# Substitutions in an antibody Fv against a DUF285 protein

The target is a DUF285 domain-containing protein from Phocaeicola.

Target sequence: MSKLYKPGSLKELRELVNNETVCLGDIDTSLITDMSWLFCDSKRTDFDGLETWDTSHVTTMERMFLRAKYFNHPIGNWDVSSVTNMECIFCGCSNFISR

Starting Fv, numbered sequentially along each chain: VH: QVQLQQSGPGLVKPSGTLSLTCAVSGASITDFLGWSWVRQSPGRGLEWIGGINLIRYATYSPSLKSRVTMSVDQPKNQFSLHLTSVTAADTAVYYCARGSGVFDYWGQGTLVTVSS VL: DIQLTQSPSSLSVSVGDRVTITCRASQAIDDDLAWYQQKPGKAPKLLLYAVDDLQSGVPSRFSGSGSGTDFTLTISSLQPEDFATYYCQHYYSYTFFGGGTKVEIK

The predicted pose of the binder on its target:
Amino acid sequence: MSKLYKPGSLKELRELVNNETVCLGDIDTSLITDMSWLFCDSKRTDFDGLETWDTSHVTTMERMFLRAKYFNHPIGNWDVSSVTNMECIFCGCSNFISR
Amino acid sequence: QVQLQQSGPGLVKPSGTLSLTCAVSGASITDFLGWSWVRQSPGRGLEWIGGINLIRYATYSPSLKSRVTMSVDQPKNQFSLHLTSVTAADTAVYYCARGSGVFDYWGQGTLVTVSS
Amino acid sequence: DIQLTQSPSSLSVSVGDRVTITCRASQAIDDDLAWYQQKPGKAPKLLLYAVDDLQSGVPSRFSGSGSGTDFTLTISSLQPEDFATYYCQHYYSYTFFGGGTKVEIK
């Protein structure tokens, strides 16, 4: 038990990610199956801790980062084996992500 | 400097499978949003086949998606294209490229001929 | 699906000429439009993206403009190395290319 929040729904998760006082690394996402649109139009420039999210039960990431103009964070180790819909996940993001 | 080196056979029999591999040097394949395959023929010009993103999810051109798969071999820093049930219409120069939107580095190109 | 129509399909020009190539989209698009140069036997080379952003290492004689459905690549003073075929690209969710414009020596 090392994380402060354990949302049970996309609605609860969205409320947490939109709360400026919540660090993304403090969120236990193990109960979440839907992350669609989660960071749509996000103005965040800091996604620290996002790499620690448990995505193994997520089935859709549709438009998760749609128009998140400043998204530039390493998530290459996410387990997306359960994802069946990733349509437009990075539409409107920069194509020039570097580590 | 990033370089993309293609490999794979240049001749494939009709109804067979076209298989190409792109080896990436000068960067890790996980450093960028995506990696793509594009082909070019006199009759169709430049045609995007599909791409695979940094979390290994592939998106394919609607016209080809029933016959195409892409994969990443992260330890070898390579990504691959497989196109099944080929016909003469699949004869083209095939390129791998860095990018999911714009393509700023390209492989050398591989002419693949589909012929008996 | 977006169709991109380039015009002209070819043109004959001299070194020093101002060259203008157009790309028309079948429906309005935002700024997800790029231009490529291709020489025979070579892969395409990215010139411009986001309508008017110049790729690193590309000479400033290349410029882009346009909005909605109508986009333009301009070469302000053609150089000998600019004889090539030019392609536009739309790159939002799927990628589509124009048919190309061949720029050849008069």

Nothing here is measured in a lab; all structures and outcomes are computed predictions.

## Step 1: heavy-chain G101Y, light-chain Y49F

Problem: Is the G101Y/Y49F variant likely to gain or lose affinity?

Solution: Likely neither; predicted affinity holds. Heavy-chain Y101 reaches target F90 and C91 and hydrogen-bonds to the C91 backbone, while light-chain residue 49 trades target F96 for I97. The added contacts bring no evident benefit, so the starting design remains the running best.

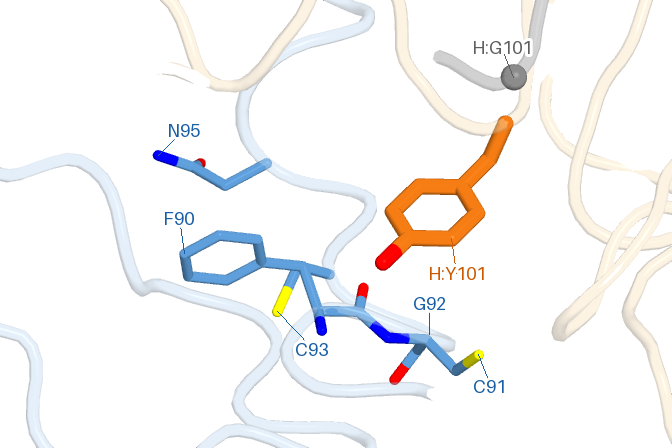
Heavy-chain G101Y near target F90, C91 and N95, with the old residue gray, the new orange and the target blue. Only one of the repeated predictions is pictured each time, with dashes for its possible hydrogen bonds; the description keeps to bonds found in a majority of the models.

## Step 2: heavy-chain L33F, I55P, D104Y

Problem: Does L33F/I55P/D104Y improve binding?

Solution: No, predicted binding is far worse, and no reliable pose emerges. Heavy-chain I55 normally lies against target I75, G76, W78, V80 and M86. Proline may cover this hydrophobic patch poorly or distort CDR-H2, though the other substitutions could share the blame. All are dropped.

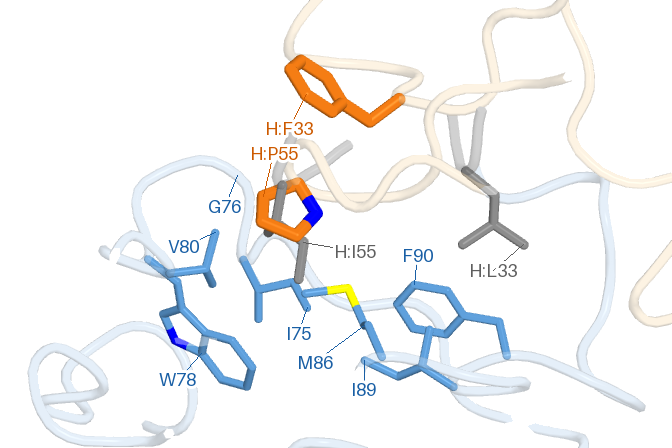
Heavy-chain L33F and I55P, overlaid on the earlier pose, near target I75, W78 and F90.

## Step 3: heavy-chain D31Q, L33Y, light-chain Y92N

Problem: Does D31Q/L33Y/Y92N hurt or help binding?

Solution: Neither, by prediction. The pose shifts: heavy-chain residue 31 loses its salt bridge to target R99, and residue 33 keeps target I97 but leaves F90 and N95. Light-chain residue 92 stays peripheral, while new packing between light-chain S93 and target E87 may compensate. Nothing carries forward.

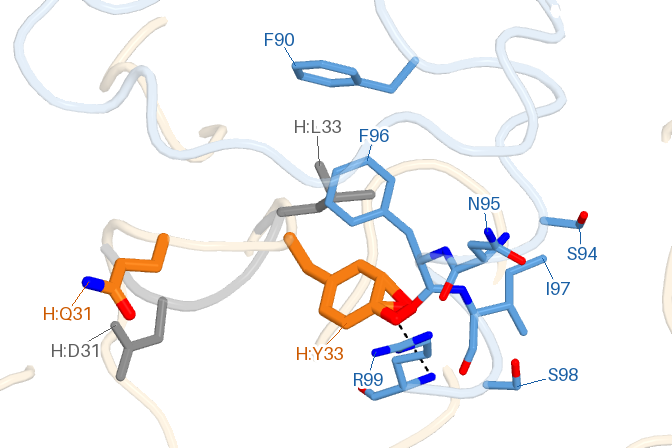
Heavy-chain L33Y and D31Q near target F90, I97 and R99.

## Step 4: light-chain Q55I, S93F

Problem: Does the Q55I/S93F variant hold the target more tightly?

Solution: Seemingly not; its modelled grip stays similar. Where the polar originals only graze the surface, light-chain I55 meets target F96, and light-chain F93 meets target E87, C88 and C91. The contacts do not explain why this earns nothing. The running best stands.

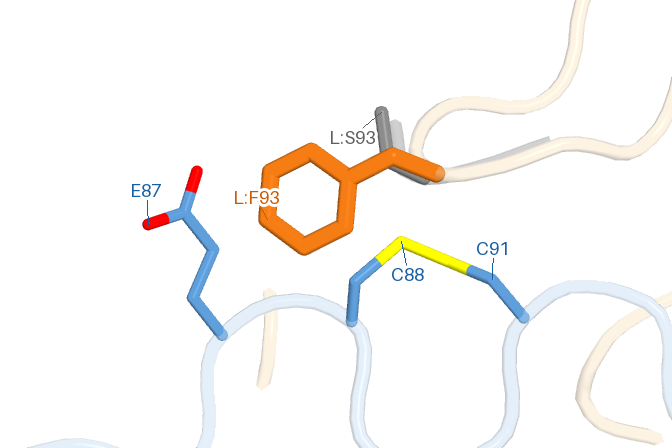
Light-chain S93F beside target E87, C88 and C91.

## Step 5: heavy-chain N53P, G101P, light-chain S93T

Problem: Would you expect N53P/G101P/S93T to destabilise the complex?

Solution: Yes, the complex is predicted to be destabilised, and its pose is uncertain. The original residues hardly touch the target, so the prolines may instead harm the shapes of CDR-H2 and CDR-H3 by restricting their backbones. The variant is set aside.

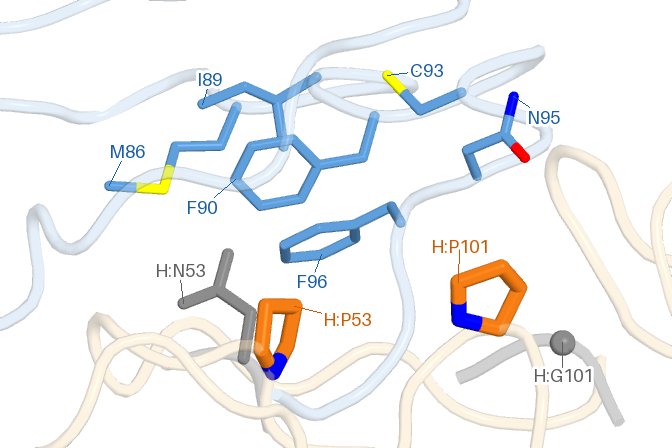
Heavy-chain N53P and G101P near target M86, F90 and N95.

## Step 6: heavy-chain L54V, I55L, V102L

Problem: Is L54V/I55L/V102L likely to raise or lower affinity?

Solution: Predicted affinity rises. Heavy-chain V54 keeps target I75 and F90, and heavy-chain L55 keeps the hydrophobic patch except G76. The longer heavy-chain L102 adds target S94 to its F96 contact. That reach may help, but no substitution is isolated. This becomes the running best.

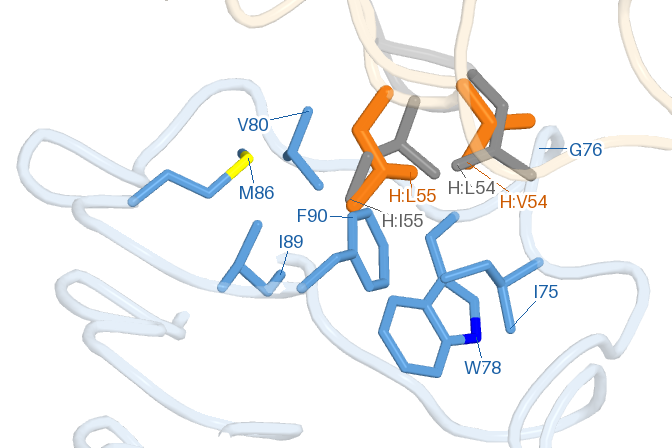
Heavy-chain I55L and L54V near target I75, W78, M86 and F90.

## Step 7: heavy-chain F32L, Y57L, L102R

Problem: Does F32L/Y57L/L102R improve binding?

Solution: No, it makes predicted binding far worse. Heavy-chain residue 32 remains marginal and residue 57 still touches target M86, but heavy-chain R102 loses target F96, keeping only S94. Placing a charge where leucine meets an aromatic ring is a plausible cost. None is kept.

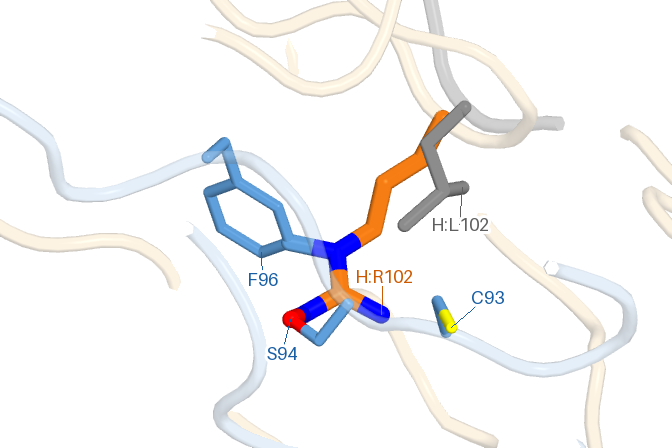
Heavy-chain L102R beside target C93, S94 and F96.

## Step 8: heavy-chain L55F, D104W

Problem: Does L55F/D104W hurt or help?

Solution: It helps predicted binding. Heavy-chain F55 spans the hydrophobic patch, regaining target G76, and heavy-chain W104 touches target N95 as well as F96, although heavy-chain V54 leaves target F90. Broader aromatic side chains may cover these surfaces better. Both join the running best.

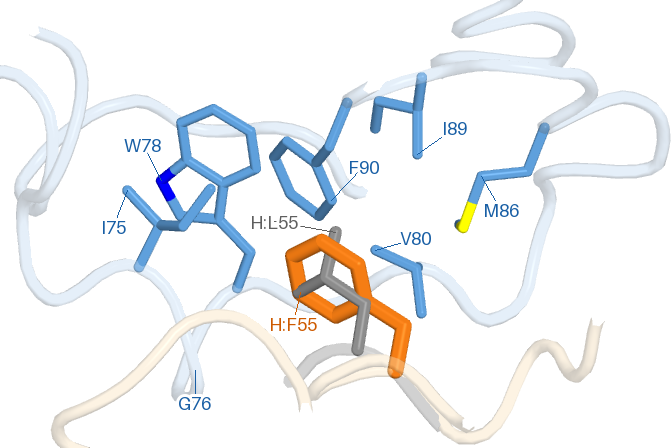
Heavy-chain L55F among target I75, G76, W78, V80 and M86.

## Step 9: heavy-chain V54L, R98D, W104D

Problem: Does the V54L/R98D/W104D variant hold on more tightly?

Solution: Seemingly yes; its modelled grip tightens. In a shifted pose, heavy-chain L54 regains target F90, and heavy-chain D98 hydrogen-bonds to target N95, whose amide suits a carboxylate partner. Heavy-chain D104 gives up tryptophan's packing, while heavy-chain D31 gains a backbone hydrogen bond with target I97.

Two substitutions restore starting residues, which makes R98D a tempting explanation, but it is never tested alone. All three carry forward.

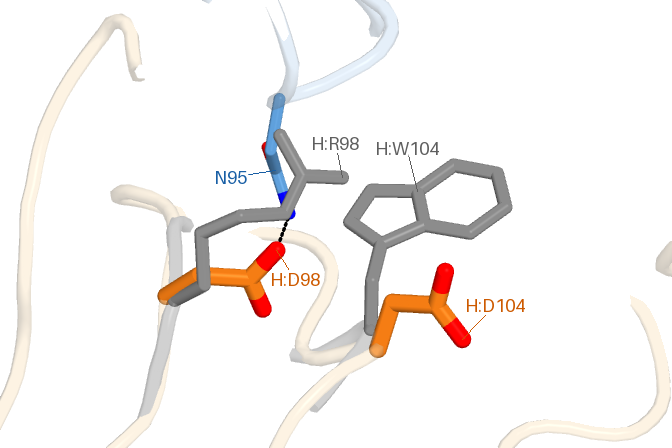
Heavy-chain W104D and R98D near target N95, with the old binder overlaid on the new pose.

## Step 10: heavy-chain Y57S, light-chain D32Q, S93G

Problem: Would you expect Y57S/D32Q/S93G to destabilise the complex?

Solution: Yes, predicted stability falls. Light-chain Q32 loses the salt bridge to target R67, and light-chain G93 loses serine's hydrogen bonds to target R63 and E87. Heavy-chain S57 retains target M86. The polar losses may outweigh a new salt bridge between light-chain D31 and target K69. The running best stays.

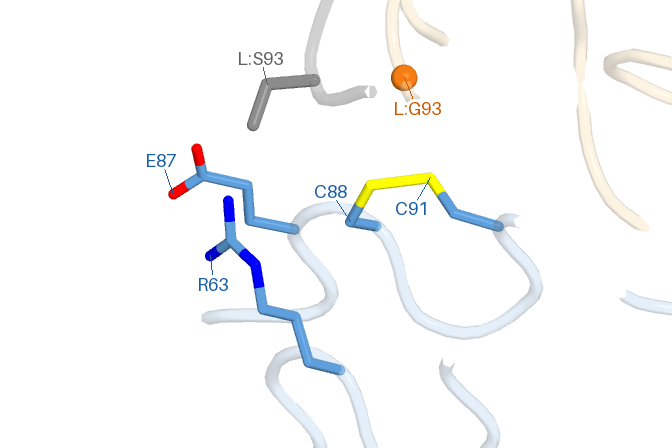
Light-chain S93G near target R63, E87 and C88.

## Step 11: heavy-chain L33K, F55P, light-chain Y92F

Problem: Is the L33K/F55P/Y92F variant likely to gain or lose affinity?

Solution: It is predicted to lose a great deal. With no dependable pose, we can only infer why: lysine brings charge toward target F71, F90 and I97, proline removes the ring covering the hydrophobic patch, and light-chain F92 may disturb a hydrogen bond to target R63. All are discarded.

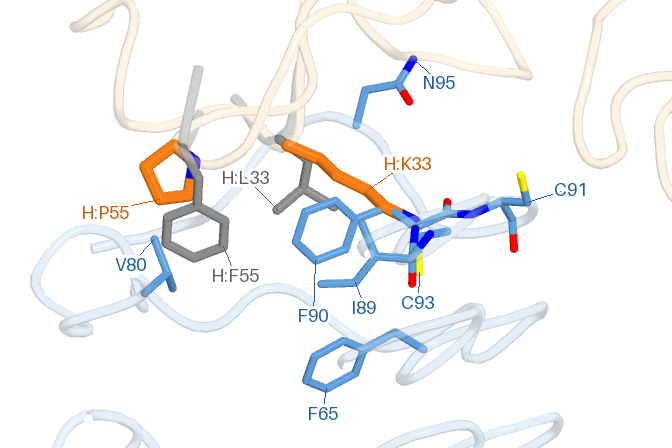
Heavy-chain F55P and L33K, overlaid on the earlier pose, near target V80, F90 and N95.

## Step 12: heavy-chain F55L, S100D, F103L

Problem: Does F55L/S100D/F103L improve binding?

Solution: No, computed binding worsens. Heavy-chain L55 loses target G76 and F90, and the backbone bond from heavy-chain D31 to target I97 disappears. Heavy-chain D100 picks up target F90, while heavy-chain L103 makes no lasting contact. The result fits a preference for phenylalanine on the patch without proving it. Nothing is retained.

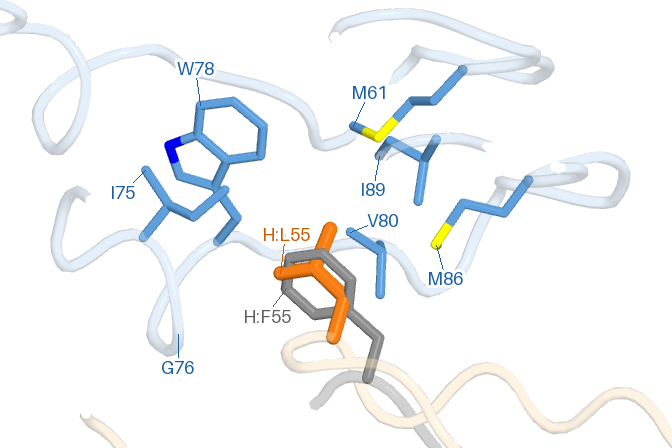
Heavy-chain F55L among target I75, G76, W78 and M86.

## Step 13: heavy-chain F32V, F55E, light-chain Y91F

Problem: Does F32V/F55E/Y91F hurt or help?

Solution: It hurts predicted binding badly, leaving no trustworthy pose. Glutamate would be costly to bury on the hydrophobic patch, and valine may fall short of target N95 and F96, which heavy-chain F32 reaches. Light-chain Y91 has little contact to lose. The running best is unchanged.

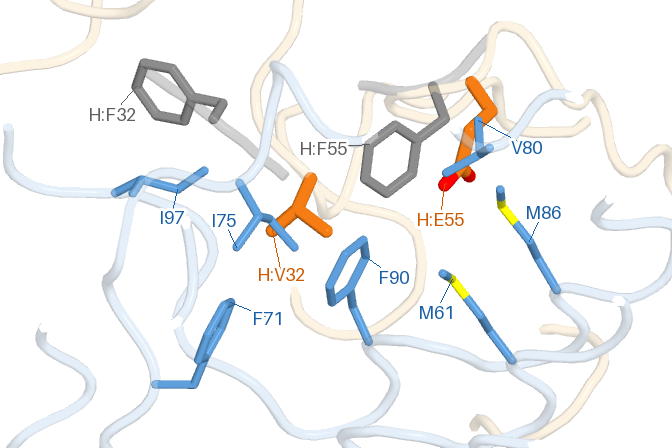
Heavy-chain F55E and F32V, overlaid on the earlier pose, near target I75, M86 and I97.

## Step 14: heavy-chain L33S, Y57M, light-chain D53N

Problem: Does the L33S/Y57M/D53N variant grip more tightly?

Solution: Seemingly not; its predicted grip stays similar. The pose shifts, heavy-chain S33 trades leucine's contacts for target F96, and heavy-chain M57 keeps target M86. Light-chain N53 loses the salt bridge to target K69. Fresh heavy-chain packing against target I75, I97 and R99 may offset the losses. The variant is not adopted.

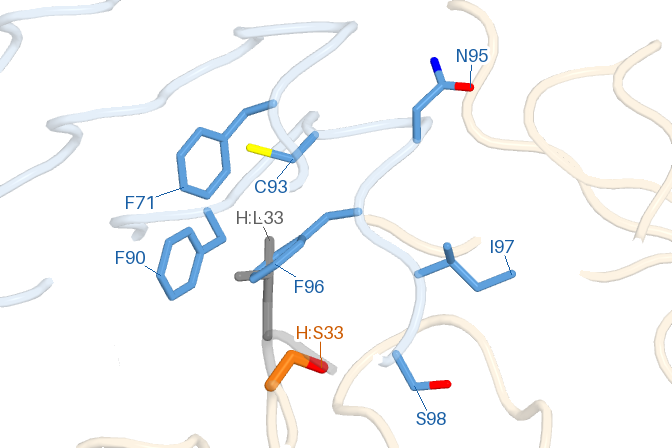
Heavy-chain L33S near target F71, F90, F96 and I97.

## Step 15: heavy-chain L33V, F103H, light-chain S93K

Problem: Would you expect L33V/F103H/S93K to destabilise the complex?

Solution: No, predicted stability stays about the same. Heavy-chain V33 loses target F71 and I97 but keeps F90 and the backbone bond to N95; heavy-chain H103 remains marginal. Light-chain K93 exchanges serine's hydrogen bonds for a salt bridge with target E87, perhaps an even trade. The running best stands.

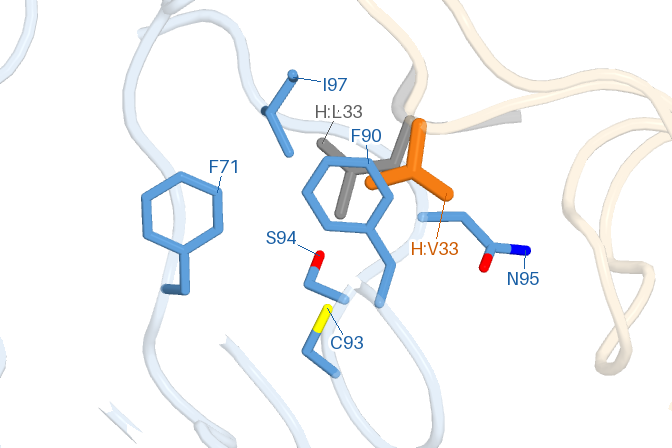
Heavy-chain L33V near target F71, F90 and N95.

## Step 16: heavy-chain D31A, L33Y, L102F

Problem: Is D31A/L33Y/L102F likely to raise or lower affinity?

Solution: Predicted affinity rises. Heavy-chain Y33 keeps leucine's contacts, extends its packing to target N72, S94, N95 and F96, and hydrogen-bonds to the target backbone at N72 and H73. A ring tipped with a hydroxyl suits this mixture of aromatic and polar groups. Heavy-chain A31 loses target F96 but keeps its backbone bond, and heavy-chain F102 adds target G92.

L33Y also appears in step 3 without a gain, so any benefit probably depends on the pose or accompanying residues. All three enter the running best.

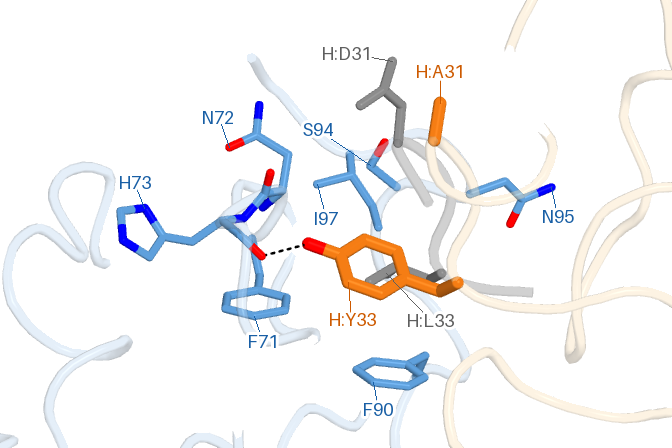
Heavy-chain L33Y and D31A near target F71, N72, H73 and I97.

## Step 17: heavy-chain G101W, light-chain Y94D

Problem: Does G101W/Y94D improve binding?

Solution: No, predicted binding is worse. Heavy-chain W101 settles against target C91, while light-chain D94 loses a faint contact with target E87. Elsewhere, packing on target R63, R67 and S94 is reduced, suggesting that the pair unsettles neighbouring contacts. Neither is kept.

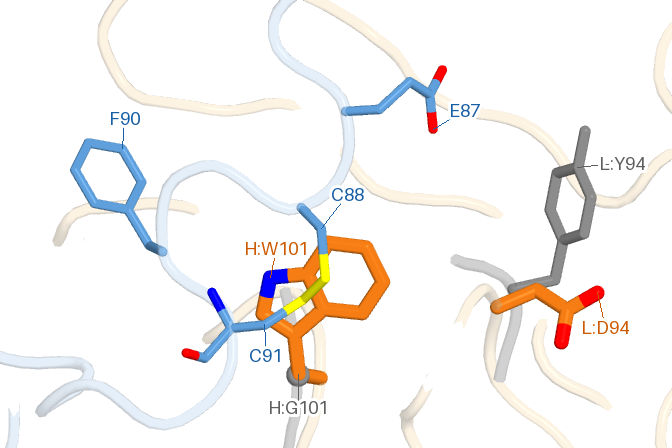
Heavy-chain G101W and light-chain Y94D near target E87 and C91.

## Step 18: heavy-chain D98G, S100R, light-chain S93Y

Problem: Does D98G/S100R/S93Y hurt or help?

Solution: It greatly hurts predicted binding. Heavy-chain G98 loses the hydrogen bond to target N95, the pose shifts, and heavy-chain A31 loses its backbone bond to target I97. Light-chain Y93 trades a hydrogen bond to target R63 for packing on E87 and C88. Heavy-chain R100 reaches target S94, F96 and I97, apparently too little compensation. All are dropped.

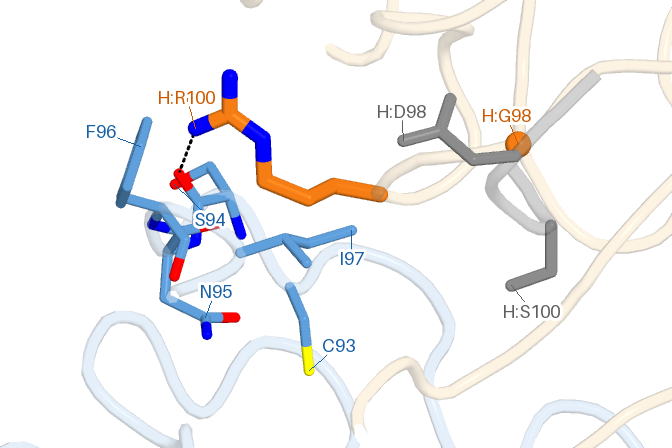
Heavy-chain S100R and D98G near target S94, N95 and F96, with the old binder overlaid on the new pose.

## What this target wants from a binder

The overall best comes from step 16 and is predicted to bind far better than the start. Its net substitutions are heavy-chain D31A, L33Y, I55F, R98D and V102F.

Final sequence: VH: QVQLQQSGPGLVKPSGTLSLTCAVSGASITAFYGWSWVRQSPGRGLEWIGGINLFRYATYSPSLKSRVTMSVDQPKNQFSLHLTSVTAADTAVYYCADGSGFFDYWGQGTLVTVSS VL: DIQLTQSPSSLSVSVGDRVTITCRASQAIDDDLAWYQQKPGKAPKLLLYAVDDLQSGVPSRFSGSGSGTDFTLTISSLQPEDFATYYCQHYYSYTFFGGGTKVEIK

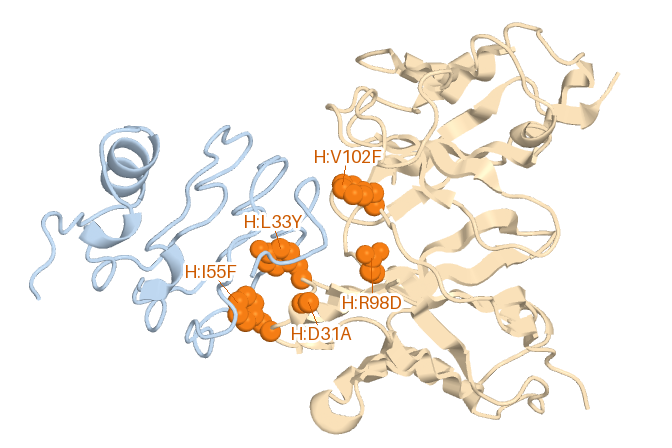
The final complex, with the target pale blue, the binder pale orange and side chains that differ from the start as orange spheres.

Because substitutions arrive in groups, each preference is an inference. The predictions favor two aromatic heavy-chain anchors: F55 on target I75, G76, W78, V80 and M86, and Y33 among target F71, F90 and I97, bonded to the backbone of N72 and H73. Smaller uncharged residues at heavy-chain 33 appear tolerated. Heavy-chain L54, Y57 and F32 add hydrophobic cover for target F90, M86 and F96, respectively.

They also favor hydrogen bonds to target N95 and I97, supplied by heavy-chain D98 and the backbones of heavy-chain residues 31, 33 and 102. Acidic light-chain D30 and D32 pair with target R67, while light-chain Y92 and S93 engage target R63. The salt bridge from light-chain D53 to target K69 seems more dispensable.

The predictions argue against proline in the tested CDR-H2 and CDR-H3 positions, charge at heavy-chain 33, 55 or 102, and removing the aspartates at heavy-chain 98 or light-chain 32. Extra bulk at heavy-chain 101 or light-chain 93 adds contacts, but no variant carrying it improves predicted binding.